Side-chain swaps in a nanobody modelled against HRbin17_00113

The target was HRbin17_00113, a bacterial nucleoid-associated protein. Its site consisted of a helix bearing acidic, hydrophobic and basic side chains, together with a neighbouring strand and glycine-rich loop.

Target sequence: MLPSSLQQLLGKHFLRWQEQAQKMAERLQTMRLEGQAGGGQVRAIVTGTGELLEIHIDPQLLMPENHDLLEDLIVVAVRDAVRQAEETQRQQFQEMLGQLPLGGLFGLGR

Starting nanobody (VHH) sequence: DVQLQESGGGLVQAGGSLRLSCAASGSIDSIEVMGWWRQAPGKEREFVARIWPGGRTSLADSVKGRFTISIDSAENTLALQMNRLKPEDTAVYYCFAISVSLYWGQGTQVTVSS

Predicted complex (target, then binder):
């Protein structure tokens, strides 16, 4: 059993960490990140969590002969947007770790 | 910027084979899709085959079982092996690549005589 004073200290750090994680999640959900393909002929908009919000397609692609091209461009644009969300998540997490009282110690453990 | 250069086209008799190559140079690390389209005289361009970074491929129904698409990553070249060629396969074949931009080669002529 941990001493009472240590249990209180660990509890305060856990609550602070939990608050920071919740704020990060809220920030990520409100972001709009854009992926593109084909020089912007298809654009995909995702949140910072990677949730797909919008697809924008150049009307010139809406011909039957472009069907396979359009599908490829959509996949590439969405993948590009998701990669940006993943990088944003990584950056936000690193910033959160640097703001915690013990974050510098964990970074130095590298 | 990506540059694409096709080669390997030519004249072949029906039932024959050709292998097309597409050399890619420039900013190729960002390429997400490569493949081939073709255009016959007086017709719209049509999809032939594509390949994804993990090696997954898709081919048009009209060429399944006869054509194979592959990448030689050591040489940064895309290949299209075309077997059991038909006169209907006569077209200019274009290599393409997709990243943030869309790139096309200048095309190589394939002519299949009966």
């Amino acid at each position: 059993m941990l001493p009472s004073s240590l249990q209180q200290l660990l509890g305060k750090h856990f609550l602070r960490w939990q608050e920071q994680a919740q704020k990060m999640a809220e920030r990520l959900q409100t972001m709009r990140l854009e992926g593109q393909a084909g020089g912007g002929q298809v654009r995909a908009i995702v949140t910072g969590t990677g949730e797909l919000l919008e697809i924008h397609i150049d009307p010139q692609l809406l011909m039957p002969e472009n069907h396979d091209l359009l599908e490829d461009l959509i996949v590439v644009a969405v993948r590009d947007a998701v990669r940006q969300a993943e990088e944003t998540q990584r950056q936000q997490f690193q910033e959160m770790l640097g703001q915690l009282p013990l974050g510098g110690l964990f970074g130095l453990g590298r | 910027d990506v540059q694409l250069q096709e080669s390997g086209g030519g004249l072949v008799q029906a039932g024959g084979s050709l292998r097309l190559s597409c050399a890619a140079s420039g900013s190729i690390d960002s390429i997400e899709v490569m493949g081939w389209w073709r255009q016959a005289p007086g017709k719209e361009r049509e999809f032939v085959a594509r390949i994804w970074p993990g090696g997954r491929t898709s081919l048009a129904d009209s060429v399944k079982g006869r054509f194979t698409i592959s990448i030689d990553s050591a040489e940064n070249t895309l290949a299209l092996q075309m077997n059991r060629l038909k006169p209907e396969d006569t077209a200019v074949y274009y290599c393409f690549a997709i990243s943030v931009s869309l790139y096309w080669g200048q095309g190589t002529q394939v002519t299949v005589s009966s």

Residues were numbered sequentially along each chain, not by an antibody scheme. All structures and outcomes below were predicted by computation, and none was tested experimentally.

In the starting model, binder R50 in CDR2 formed salt bridges with target D68 and D72, while binder E32 in CDR1 paired with target R79 and R83. In CDR3, I98 and L102 lay against the target helix, and the backbone of V100 hydrogen-bonded to the glycine-rich loop. Binder framework residues W37 and F47 rested on the helix around target D68. This design served as the first lead, and each mutant was built on and compared with the current lead.

Mutant 1. W52->F, P53->R and L102->N together gave a poorer predicted binder. In the lead, binder W52 rested on target V75 and binder L102 on target L69, while P53 had no stable partner. The mutant could not be placed reliably on the target. A polar asparagine may have been a poor match for target L69, but the three swaps were not separated.

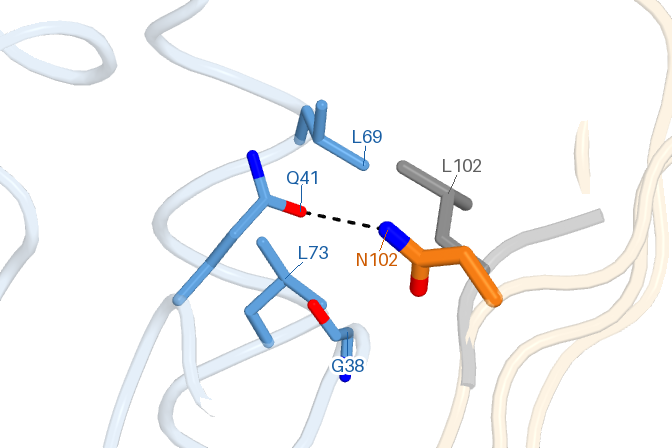
Binder swap L102->N, with the old side chain in gray, the new one in orange, and target G38, Q41, L69 and L73 in blue. Dashes in these pictures mark polar contacts in a single prediction; a bond that most other predictions lack is treated as absent in the text.

Mutant 2. With R50->M, F96->M and I98->S, predicted affinity was lower, and no dependable binding arrangement emerged. Methionine could not reproduce the salt bridges of binder R50, and serine lacked the hydrophobic bulk that binder I98 had set against target D72, L73 and V76. Either loss could have mattered, whereas binder F96 had only grazed target D72.

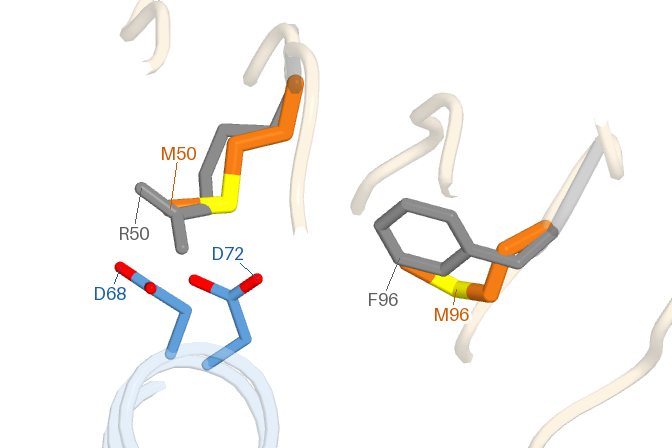
Binder swaps R50->M and F96->M, laid onto the lead's pose beside target D68 and D72.

Mutant 3. The pair R50->Y and F96->L came out behind in the prediction. Its position on the target was uncertain. Tyrosine retained a hydrogen-bonding group but carried no positive charge to complement target D68 and D72, a plausible cause, although the swap at binder position 96 may have contributed.

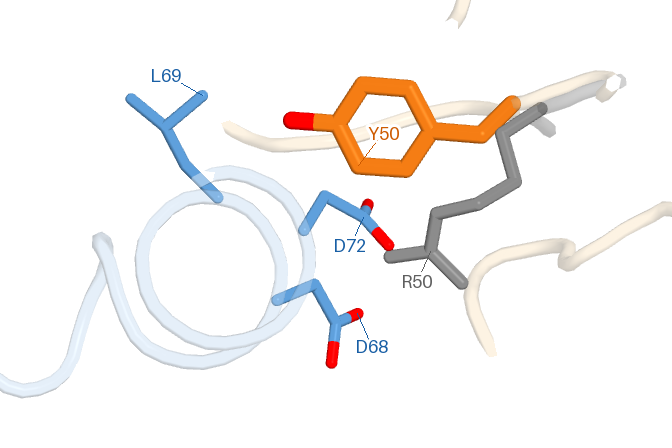
Binder swap R50->Y near target D68, L69 and D72.

Mutant 4. L102->A alone was predicted to bind worse. Alanine removed most of the side chain that had covered target L69, and the model no longer settled on a clear complex. This single swap suggested that the leucine-to-leucine contact helped hold CDR3 on the helix.

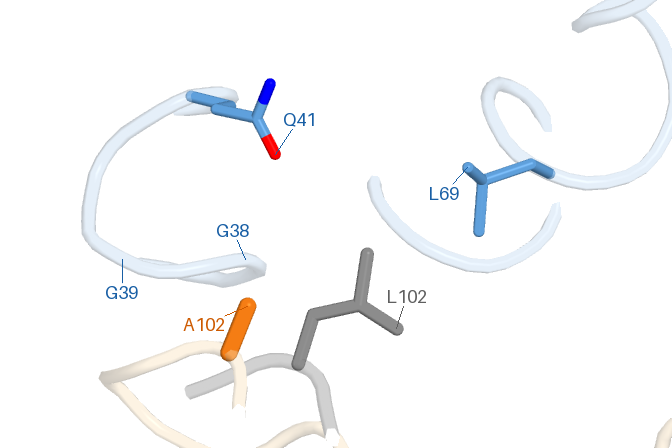
Binder swap L102->A with target G38, G39, Q41 and L69.

Mutant 5. The single swap R50->A was expected to hurt. Besides its salt bridges to target D68 and D72, the arginine had donated a hydrogen bond to the D68 backbone. Alanine could supply none of these, and no reliable placement was found, supporting a need for positive charge opposite this acidic patch.

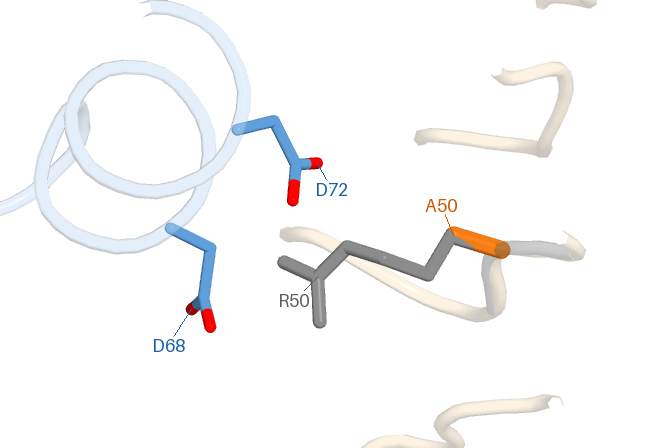
Binder swap R50->A, superimposed on the lead's pose, with target D68 and D72.

Mutant 6. Combining S99->T with L102->F lowered predicted affinity. Binder S99 had only brushed target Q36, A37, G38 and V76, and the mutant's own contacts could not be established. Phenylalanine kept position 102 hydrophobic, so shape may also have mattered beside target L69, though an effect of the threonine could not be excluded.

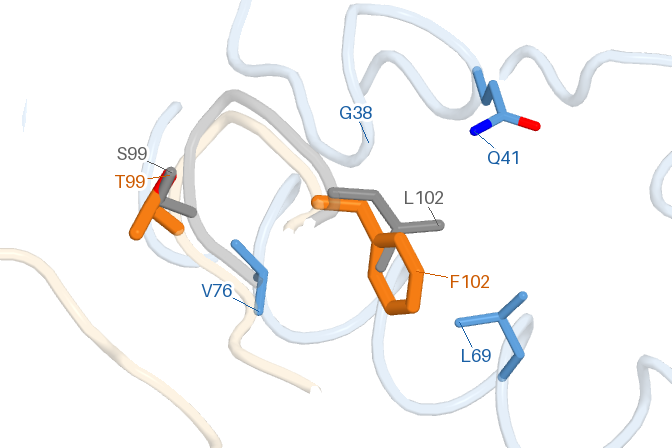
Binder swaps L102->F and S99->T among target G38, Q41, L69 and V76.

Mutant 7. V33->I with V100->T gave a better predicted binder. Binder V33 had scarcely reached target D72 and V76, whereas the longer isoleucine sat against both. Binder T100 preserved the backbone hydrogen bonds to target G38 and G39. Fuller packing at position 33 was a plausible explanation, but neither swap was tested alone. Both were carried into the current lead.

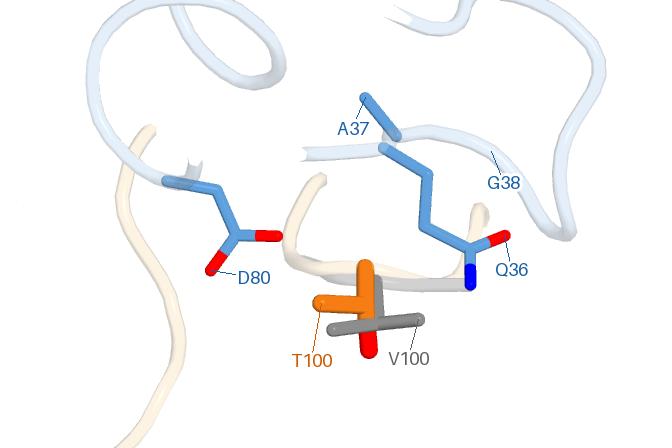
Binder swap V100->T beside target Q36, A37, G38 and D80.

Mutant 8. S101->G was expected to help, and it was retained. Serine and glycine both made only glancing contact with target G38 and G39, so the contacts did not explain the gain. Glycine may have let CDR3 adopt a more favorable backbone conformation against the target loop.

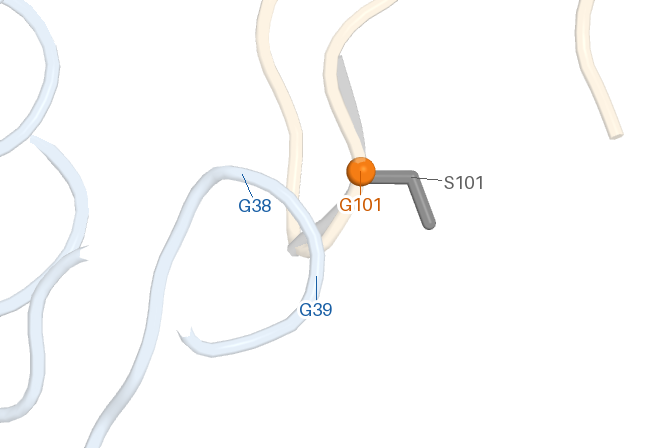
Binder swap S101->G next to target G38 and G39.

Mutant 9. Predicted affinity was far lower with E32->W, S99->Y and L102->M. Binder E32 had lain against target V76 and formed salt bridges with R79 and R83, which tryptophan could not replace. Tyrosine added bulk near the target loop, and methionine altered the partner of target L69. With no trustworthy complex, the loss could not be assigned to any one swap.

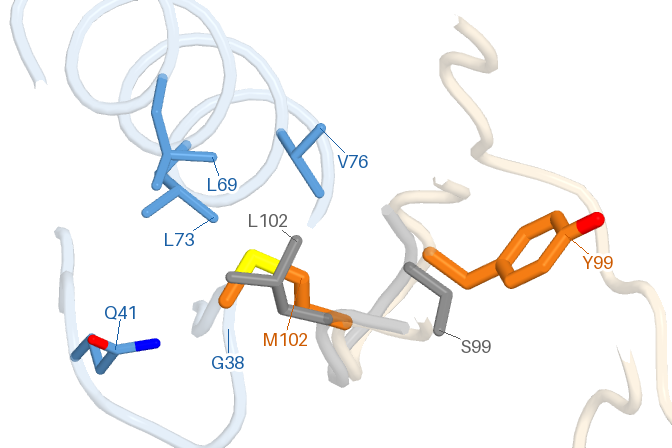
Binder swaps L102->M and S99->Y with target G38, Q41, L69, L73 and V76.

Mutant 10. E32->I together with the reversion T100->V was predicted to bind worse. Binder I32 still touched target V76 and R79, but the salt bridges to R79 and R83 were gone. Because binder position 100 kept its backbone hydrogen bonds, the lost charge pairing seemed the likelier cause, although the swaps were not isolated.

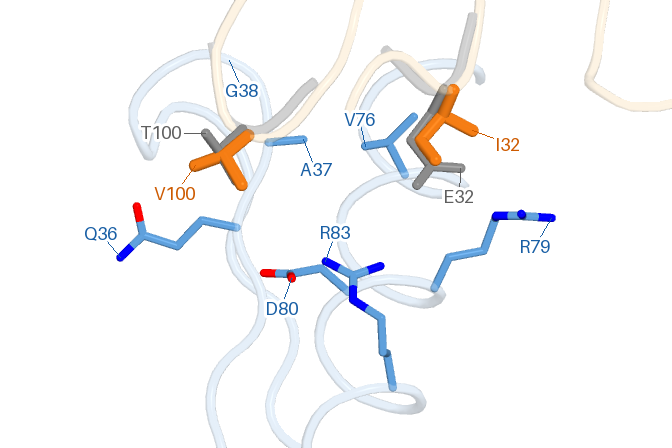
Binder swaps T100->V and E32->I with target residues including G38, V76, R79 and R83.

Mutant 11. I98->V produced a poorer predicted binder. Isoleucine had spanned target D72, L73 and V76, while valine, one carbon smaller, kept only the V76 contact. This position apparently needed the extra reach to cover the helix surface.

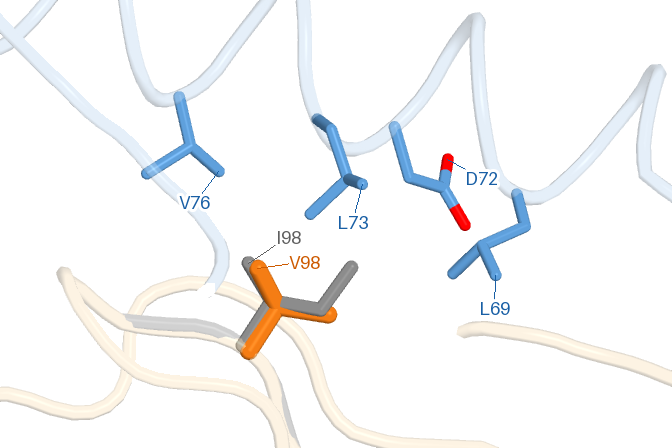
Binder swap I98->V facing target L69, D72, L73 and V76.

Mutant 12. On its own, S58->K came out behind in the prediction. The serine had made no lasting contact, and the lysine formed a salt bridge with target D68. However, binder R50 lost its own bridge to D68, so the lysine appeared to compete for an existing partner instead of adding a new one.

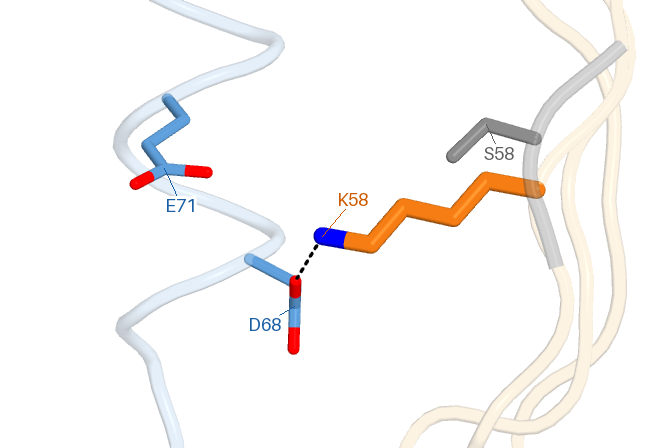
Binder swap S58->K near target D68 and E71.

Mutant 13. S99->E plus L102->G was predicted to bind far worse, and the binding geometry was left unresolved. Glycine removed the side chain that had met target L69, in line with the alanine result. Glutamate may also have been unwelcome near a helix already rich in acidic residues.

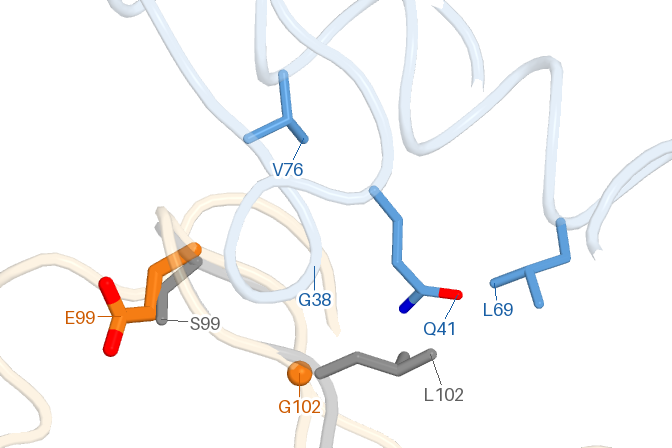
Binder swaps S99->E and L102->G with target G38, Q41, L69 and V76.

Mutant 14. I98->W, G101->S and L102->H came out far behind in the prediction. No credible placement remained. The swaps undid the favorable glycine and replaced the aliphatic CDR3 contacts to target L69, L73 and V76 with rings, one bulky and one polar. Poor fit was a reasonable inference, but the individual contributions were unknown.

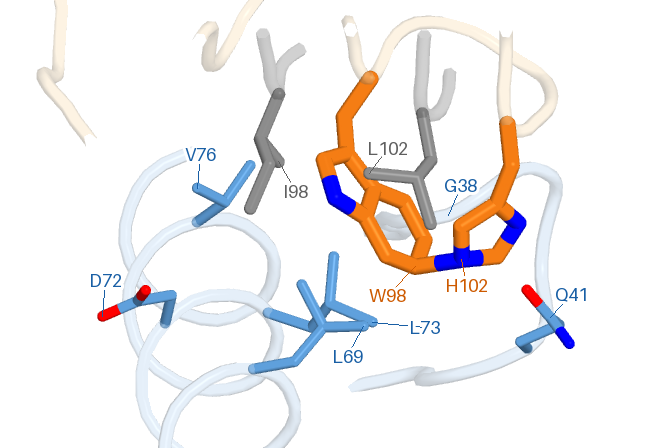
Binder swaps I98->W and L102->H with target residues including L69, D72, L73 and V76.

Mutant 15. With P53->K and S99->N, predicted affinity was higher, and both swaps entered the current lead. Binder position 53 still had no stable partner, and N99, like serine, only skimmed target A37, G38 and V76. Binder W52 regained its contact with target V75, which had lapsed since the starting design. The swapped residues' own contacts did not explain the gain, which may have reflected a shift in CDR2.

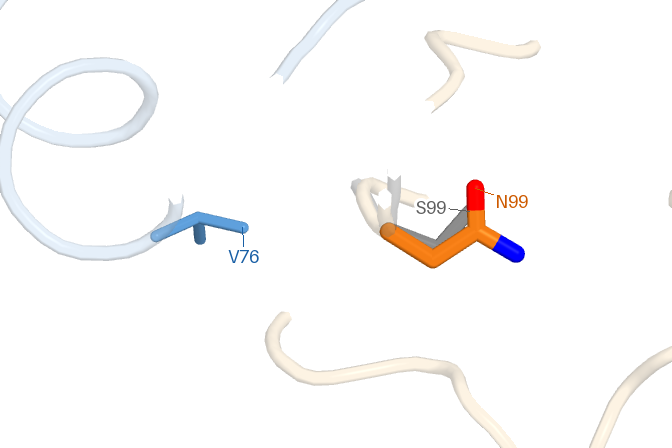
Binder swap S99->N beside target V76.

Mutant 16. W52->Q, R56->L and S58->K came out ahead in the prediction, and all three were kept. Binder Q52 exchanged the tryptophan's contact with target V75 for a hydrogen bond to target R79, while position 56 remained without a steady contact. Binder R50 again lost its bridge to target D68, but this time binder K58 paired with target E71 as well as D68. Since the lysine alone had been unfavorable in mutant 12, any benefit from it probably depended on the other swaps made since.

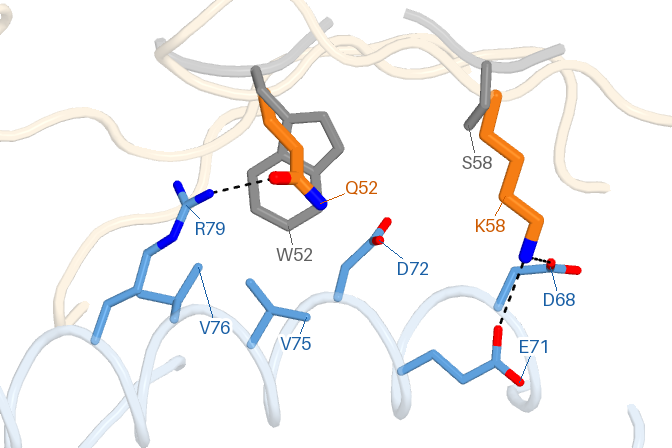
Binder swaps W52->Q and S58->K with target residues including D68, E71, V75 and R79.

Mutant 16 was the best design overall and a far better predicted binder than the start, although its interface was modelled with only moderate confidence. It carried V33->I, W52->Q, P53->K, R56->L, S58->K, S99->N, V100->T and S101->G.

Final sequence: DVQLQESGGGLVQAGGSLRLSCAASGSIDSIEIMGWWRQAPGKEREFVARIQKGGLTKLADSVKGRFTISIDSAENTLALQMNRLKPEDTAVYYCFAINTGLYWGQGTQVTVSS

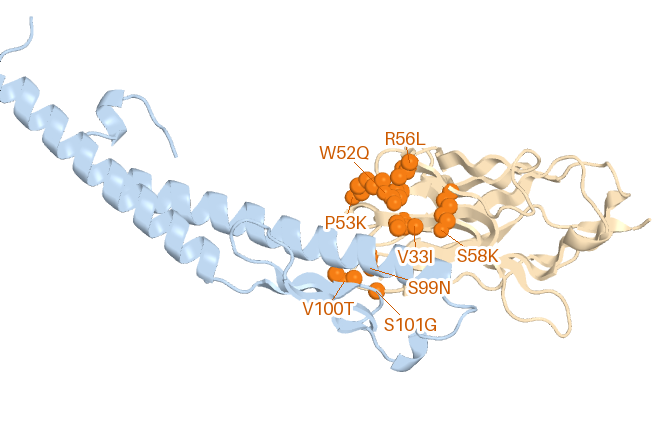
The final complex, with the target in pale blue, the binder in pale orange, and side chains that differ from the start as orange spheres.

Overall, the predictions favored a binder that matched the charges along the target helix. At the acidic end, this meant arginine at binder position 50 facing target D72, with lysine at 58 favored only in the setting where it reached both target D68 and E71. At the basic end, it meant glutamate at binder position 32 facing target R79 and R83, accompanied in the best design by a hydrogen-bonding glutamine at 52.

For the hydrophobic strip of target L69, L73 and V76, the predictions favored aliphatic side chains of the right size: binder L102 and I98, and probably I33. Against target G38 and G39, they favored backbone hydrogen bonds from binder position 100, available with either valine or threonine, followed by glycine at 101. They disfavored removing the charge at binder position 50 or shortening I98 or L102. On the weaker evidence of combined swaps, they also disfavored neutralizing E32 and placing polar or aromatic side chains at 98 or 102.